# A nanobody against an Xre/MbcA/ParS-like antitoxin protein

The target is an antitoxin Xre/MbcA/ParS-like toxin-binding domain-containing protein from Gammaproteobacteria, and the binder is a 123-residue nanobody. All structures and binding outcomes here are computed predictions, with no measurements behind them.

Target sequence: MIANRAKSDLSLVGSSVIQAADALGLGREQLANTIGVSTPTIARMKNGAAVPARKPYELSLLLIRIYRALFSIVGGKREAMQHWMQTPNHHFASQIPAELIQRPEGIAQIIWYLDAMRGRI

Starting design: EVQLVESGGGLVQPGGSLRLSCAASGFTPNPINTIGWVRRAPGKGEELVARIDEFNGNTYYADSVKGRFTISADISKNTAYLQMNSLRVEDTAVYYCARVEIPPDSGKVIVIWGQGTLVTVSS

Folding the sequences together gives this model.
């Protein structure tokens, strides 16, 4: 039986979201805004500290989901993922995904769009 | 179902070496997530020892193990390794491997854990 180990999950998810942000080209401040923490917290997470529980943890899971969906759509190419994140997108009223993702409603819009694209492929 | 199986633990003297393996059975993931080693010493909390991003090979090491431990992954074998050199008594712990996965059907992020392998460093 796989148990939910919130503390264990927090450290590994914290490390995984750092990697997802790097692959997407999100800077430290952008990541901090996306998962609702301070930039010093991001620095500690890069050194193995757990992501804070509750909202930061949940937002981190959503960011990891976005990374995986985009990875699948563009065939794993780092430059293509970063280009998509930085390019104004008419499906989001010409907003830049890297800016949009920093707001909770923007995260939901991006997930919904990417999930629909994966379902069409 | 998908399982992680650790191996390579055991009893070793201070200064010795061990190589831990973490094999995924029945597993066909996209190679895009984190594999990590977490250890639990008696009476202590968990410590993320090392992790590797399967896709780009980026690594993390705890300060307590830097220069002594090396994490690696062989994507073709769905296996990660932890080479532990210059072992110390304080490295004594149960070592668990874990993967952050996103099943293709659900998109929900999950963490998959192995059962753990005991490493004892003692003279």
């Amino acid at each position: 039986m796989i148990a939910n180990r919130a503390k264990s999950d927090l450290s590994l998810v914290g490390s995984s979201v750092i990697q997802a942000a790097d692959a997407l080209g999100l800077g430290r401040e952008q990541l901090a805004n996306t998962i609702g923490v301070s930039t010093p917290t991001i620095a500690r997470m890069k050194n193995g500290a757990a992501v804070p529980a509750r909202k930061p943890y949940e937002l981190s899971l959503l960011l990891i989901r976005i990374y995986r969906a985009l990875f699948s759509i563009v065939g794993g190419k780092r430059e293509a993922m970063q280009h998509w994140m930085q390019t104004p997108n008419h499906h989001f009223a010409s907003q830049i995904p890297a800016e949009l993702i920093q707001r909770p409603e923007g995260i939901a819009q991006i997930i919904w769009y990417l999930d629909a694209m994966r379902g069409r492929i | 179902e998908v399982q992680l199986v650790e191996s390579g633990g055991g009893l070793v003297q201070p200064g010795g070496s061990l190589r831990l393996s973490c094999a995924a059975s029945g597993f066909t993931p996209n190679p895009i997530n984190t594999i990590g080693w977490v250890r639990r010493a008696p009476g202590k909390g968990e410590e993320l020892v090392a992790r590797i991003d399967e896709f780009n090979g980026n690594t993390y090491y705890a300060d307590s193990v830097k220069g002594r431990f090396t994490i690696s992954a062989d994507i073709s074998k769905n296996t990660a390794y932890l080479q532990m050199n210059s072992l110390r008594v304080e490295d004594t712990a149960v070592y668990y491997c874990a993967r952050v996965e996103i099943p293709p059907d659900s998109g929900k992020v999950i963490v998959i854990w192995g059962q753990g392998t005991l490493v004892t460093v003692s003279s």

Numbering is sequential along each chain, rather than by an antibody scheme.

The starting design lies across a mostly helical surface. T34 in CDR1 and R51 and N58 in CDR2 hydrogen-bond to target S16, S15 and Q19, respectively. In CDR3, V100 rests against target L12 and S16, I102 against target R68, and V109 against target L61 and I64. Framework residues E46 and W113 add hydrogen bonds to target S8 and D9.

Each variant is made from, and compared with, the best design so far, called the parent.

## I102F

The CDR3 edit I102F is predicted to diminish binding. Isoleucine touches target R68, and phenylalanine reaches target I64 as well. The broader contact does not explain the decline, and the edit is dropped.

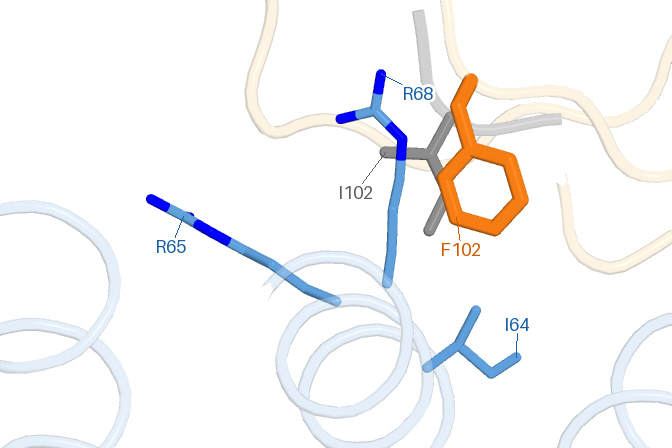
I102F beside target I64, R65 and R68, with the old side chain gray, the new one orange and target residues blue. Here and below, any dashes link polar atoms that lie close in one sampled model; only those that persist from model to model count as bonds in the text.

## I102F and V111R

The I102F/V111R variant binds worse in the model. Within CDR3, F102 spreads across target V13, S16, L61, I64 and R68, while R111 forms a salt bridge with target D9. However, the pose shifts, and binder W113 loses its contacts with target S8 and D9. The new interactions may come at the expense of established ones. The starting design remains the parent.

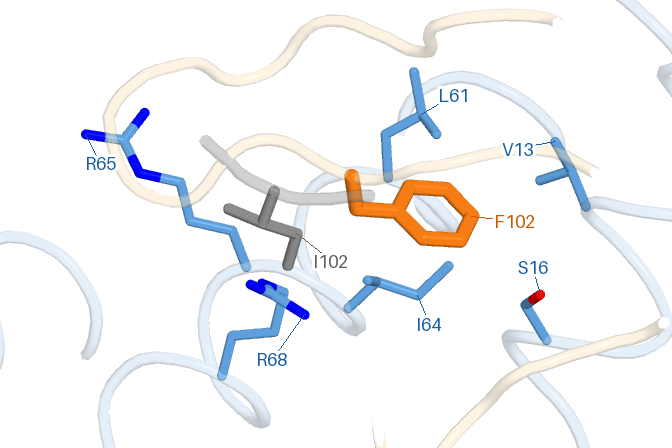
I102F in the double variant, with target V13, S16, L61, I64, R65 and R68.

## N56Q and P104D

Together, N56Q in CDR2 and P104D in CDR3 are predicted to outperform the parent by a wide margin. N56 only grazes target Q19, whereas the longer glutamine settles against it. P104 has no stable partner, whereas aspartate pairs its negative charge with target R68. Binder I32 also gains a backbone hydrogen bond to target S16. The salt bridge is a plausible contributor, but this variant cannot separate the edits. Both are carried forward.

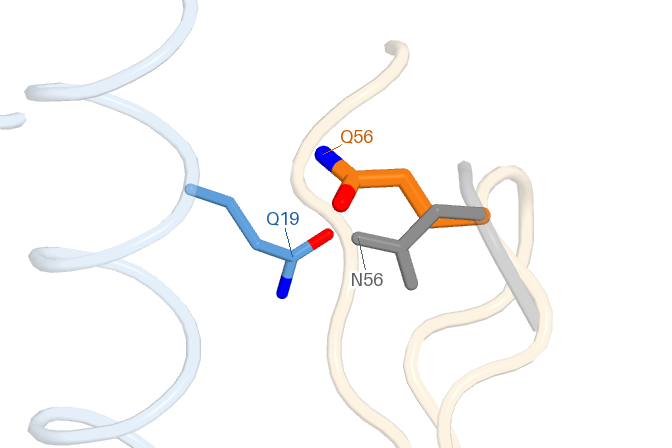
N56Q beside target Q19, with the old binder laid onto the new pose.

## P103E

Variant P103E behaves as a weaker binder in the prediction. The backbone of this CDR3 proline hydrogen-bonds to target R68, while glutamate finds no lasting contact. The backbone bond from binder I32 to target S16 also disappears. A negative charge near an arginine seems insufficient without suitable geometry, and the parent stands.

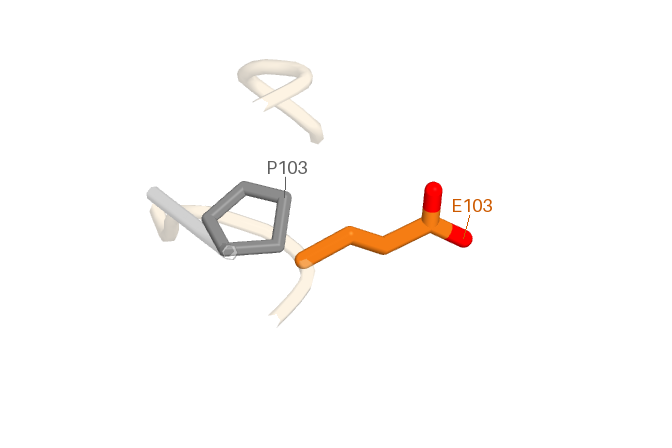
P103E, with the old binder laid onto the new pose and no target residue close enough to draw.

## I32L

With I32L in CDR1, predicted affinity sinks far below the parent's. Isoleucine fits among target Q19, A20, I64 and Y67 while its backbone bonds to target S16 and Q19. Leucine instead meets target Y67, F71 and R68, and nearby binder T34 loses hydrogen bonds. Since the two side chains are equal in size, the position of the branch probably matters. Isoleucine stays.

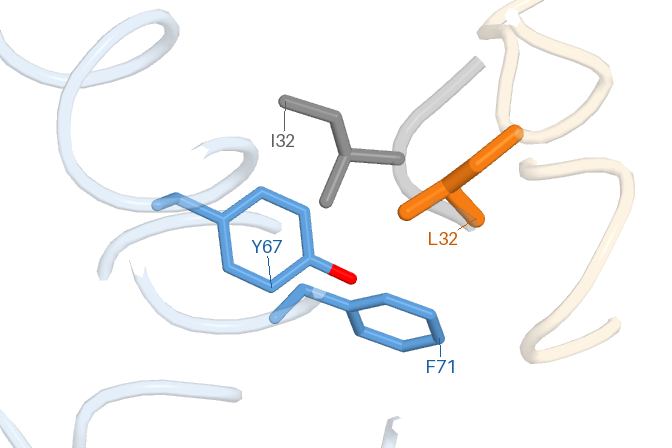
I32L with target Y67 and F71, the old binder laid onto the new pose.

## P103G

The P103G variant shows improved computed binding. Glycine gives up proline's backbone bond to target R68, but the backbone of binder D104 now makes one. Binder D105 gains a backbone bond to target R118, and binder V109 reaches target V13. Glycine's flexibility may let CDR3 place these neighbours better, compensation that glutamate does not bring. P103G joins N56Q and P104D in the parent.

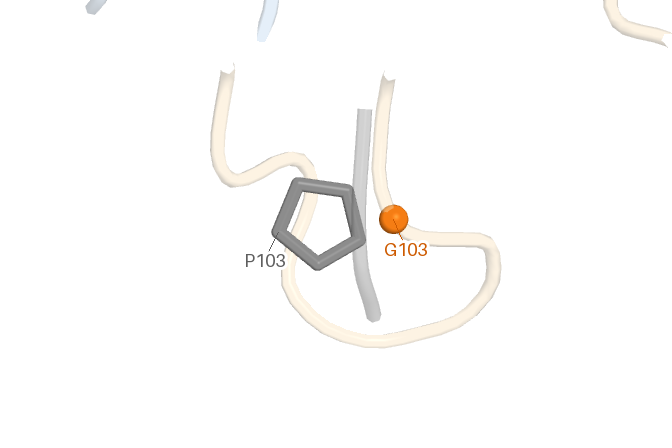
P103G, with no target residue close enough to draw.

## D105R

The next edit, D105R in CDR3, is expected to diminish binding. Aspartate holds target R118 through a salt bridge and a backbone hydrogen bond, while arginine merely brushes target R118 and R120. Reversing the charge probably turns attraction into repulsion, and the edit is not kept.

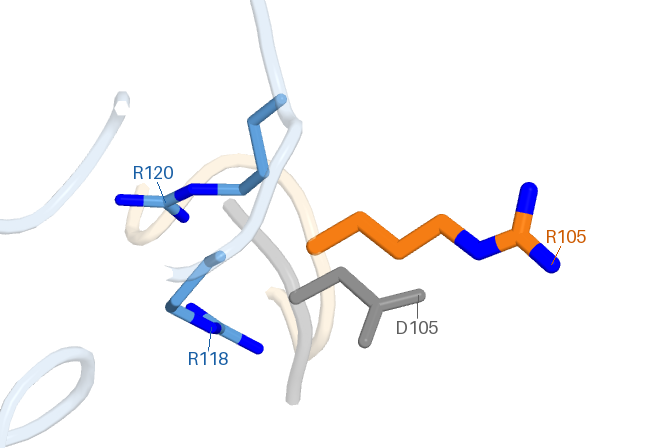
D105R near target R118 and R120.

## T34Y and V111Y

The T34Y/V111Y variant is modelled to bind far worse. In CDR1, the small T34 hydrogen-bonds to target L12, S16 and Q19, and tyrosine retains a hydrogen bond only to S16. In CDR3, Y111 gains one to target D9, but the pose shifts and binder I32 loses its backbone bonds. Added bulk may displace CDR1, though neither edit can be blamed alone. Both are dropped.

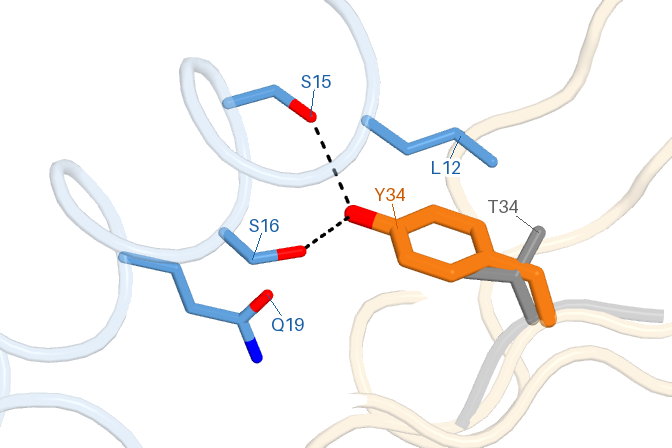
T34Y with target L12, S15, S16 and Q19, the old binder laid onto the new pose.

## T34Y and V111D

The combination of T34Y and V111D is predicted to fall far short of the parent. No reliable pose emerges, so its contacts cannot be described. Crowding at binder position 34 and repulsion between binder D111 and target D9 are possible causes. The parent is unchanged.

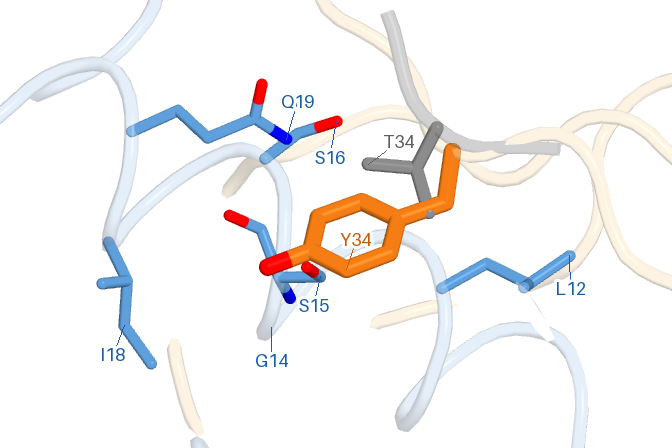
T34Y laid onto the parent's pose, among target L12, G14, S15, S16, I18 and Q19.

## I35Q and I102E

Variant I35Q/I102E behaves as a poorer binder in the model. I35 in CDR1 scarcely reaches target L12, and glutamine has no steady partner. In CDR3, E102 gives up isoleucine's contact with target I64 and forms salt bridges with target R68 and R118. The pose moves, and binder I32 again loses its backbone bonds, which may outweigh the new charge pairs. The edits' separate effects are unknown, and neither is kept.

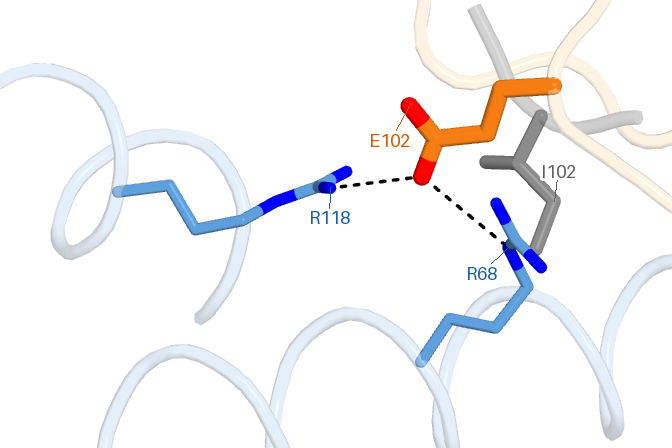
I102E with target R68 and R118, the old binder laid onto the new pose.

## V109T

The V109T variant's expected affinity drops far below the parent's. This CDR3 valine covers a hydrophobic patch of target V13, L61 and I64. Threonine has a similar shape but loses the V13 contact, and the backbone bonds of binder I32 go too. A hydroxyl in place of a methyl is probably costly against this nonpolar surface. Valine stays.

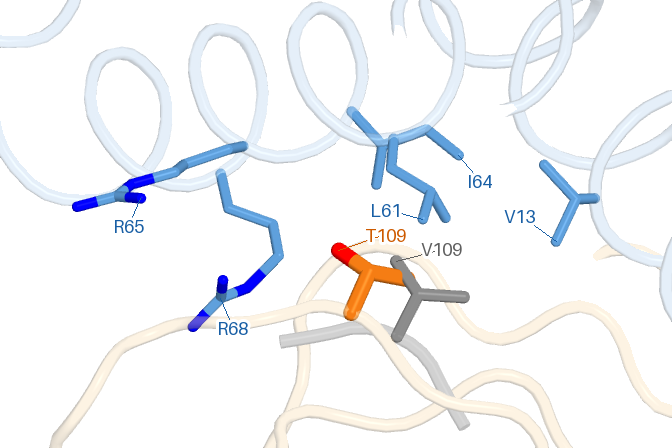
V109T with target V13, L61, I64, R65 and R68.

## Q56N

The reversion Q56N shows greatly reduced predicted binding. Glutamine therefore matters in this parent and is retained, although both residues only skim target Q19. Those faint contacts do not explain so large an effect. It may be indirect, since binder I32 loses its backbone bonds to target S16 and Q19.

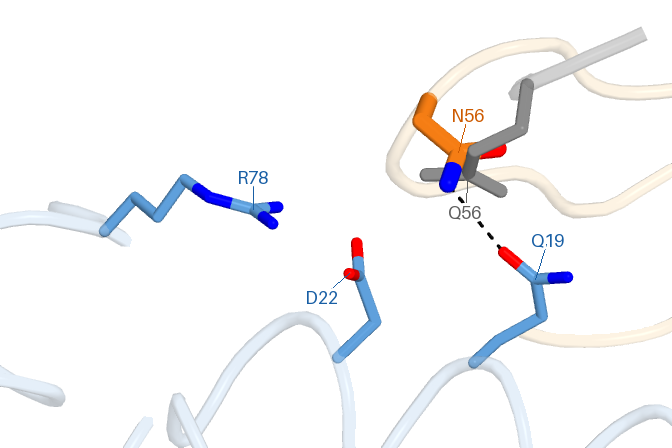
Q56N near target Q19, D22 and R78.

## D53L

Computed binding is sharply diminished by D53L in CDR2. Aspartate hydrogen-bonds to target S15 and Q19, and leucine touches both without bonding. Binder R51 also loses its bonds to target S11 and M45. This polar patch appears to need hydrogen-bond partners, and aspartate is kept.

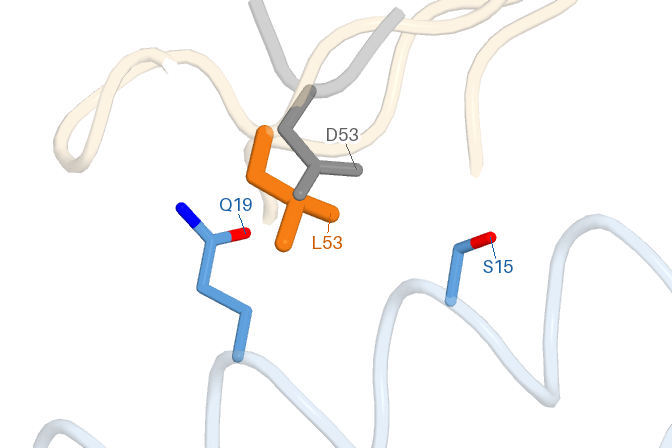
D53L beside target S15 and Q19.

## R51Q

The R51Q variant is predicted to bind far worse. The long CDR2 arginine links target S11, S15 and the backbone of target M45. Glutamine bonds instead to target L12, S15 and S16, in a shifted pose that lacks the backbone bonds of binder I32. Arginine's reach plausibly helps set the nanobody's orientation, and the parent stands.

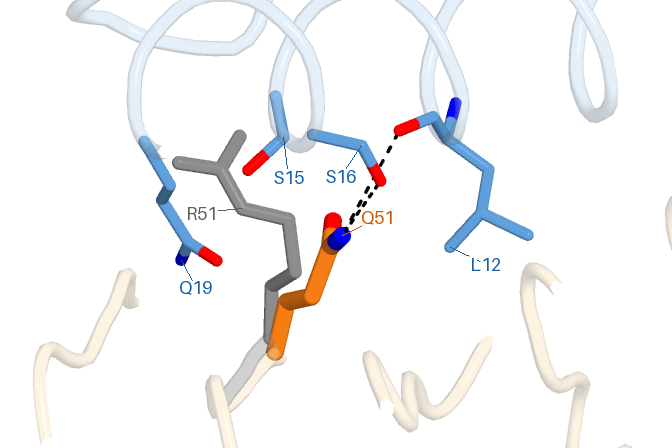
R51Q with target L12, S15, S16 and Q19, the old binder laid onto the new pose.

## D104W

In the model, D104W in CDR3 underperforms the parent by a large margin. Aspartate's salt bridge and backbone bond to target R68 give way to glancing contact with target R68 and R120. An aromatic ring can stack on arginine, but here it apparently cannot replace the charge pair. The edit is dropped.

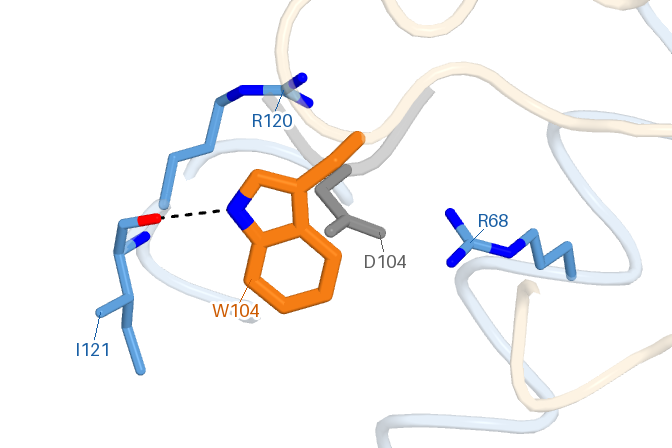
D104W with target R68, R120 and I121, the old binder laid onto the new pose.

## I32L and D105Q

Variant I32L/D105Q behaves as a severely compromised binder in the prediction. In CDR1, L32 again trades backbone bonds to target S16 and Q19 for one to target R68. In CDR3, the neutral Q105 loses hold of target R118, and the overall pose shifts. Both losses echo the single edits at these positions, so both may contribute. Neither edit is kept.

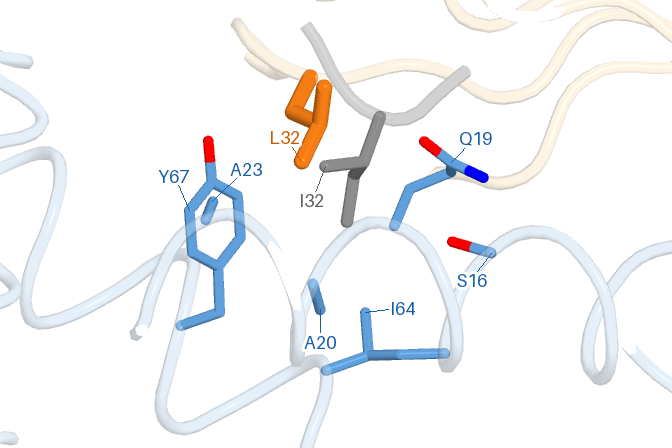
I32L in the double variant, with target S16, Q19, A20, A23, I64 and Y67.

## The design carrying N56Q, P103G and P104D

The best design overall carries N56Q, P103G and P104D. It is predicted to bind far better than the starting design, with a confidently modelled interface.

Final design: EVQLVESGGGLVQPGGSLRLSCAASGFTPNPINTIGWVRRAPGKGEELVARIDEFQGNTYYADSVKGRFTISADISKNTAYLQMNSLRVEDTAVYYCARVEIGDDSGKVIVIWGQGTLVTVSS

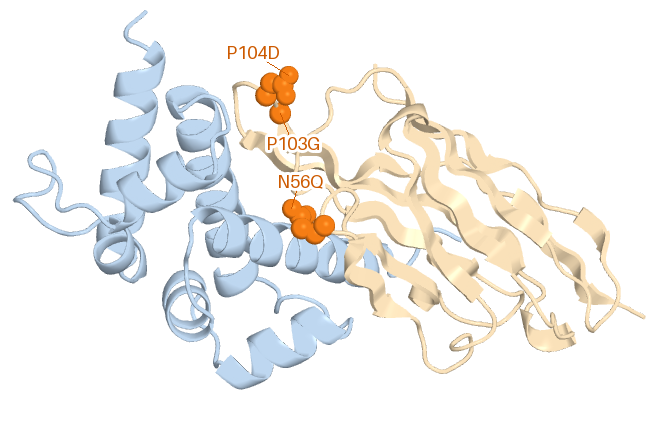
The final complex, with the target pale blue, the binder pale orange and the side chains changed by N56Q, P103G and P104D as orange spheres.

## What this target wants from a binder

Along the target helix bearing S15, S16 and Q19, the predictions favor a closely fitted hydrogen-bond network. The binder supplies it with β-branched I32, small polar T34, long basic R51 and acidic D53, and glutamine is preferred to asparagine at position 56.

In CDR3, they favor aliphatic side chains at 102 and 109, beside target I64, and aspartates at 104 and 105, facing target R68 and R118. Glycine at binder position 103 appears to help the loop make these contacts.

The predictions disfavor removing those acidic charges, putting a polar group at binder position 109, changing the branching at 32, shortening 51 or making 53 nonpolar. Tyrosine at 34 is also suspect, although it appears only alongside edits at 111. New contacts deserve caution when they displace existing ones: every variant here with a shifted pose is predicted to bind worse, even when it gains salt bridges.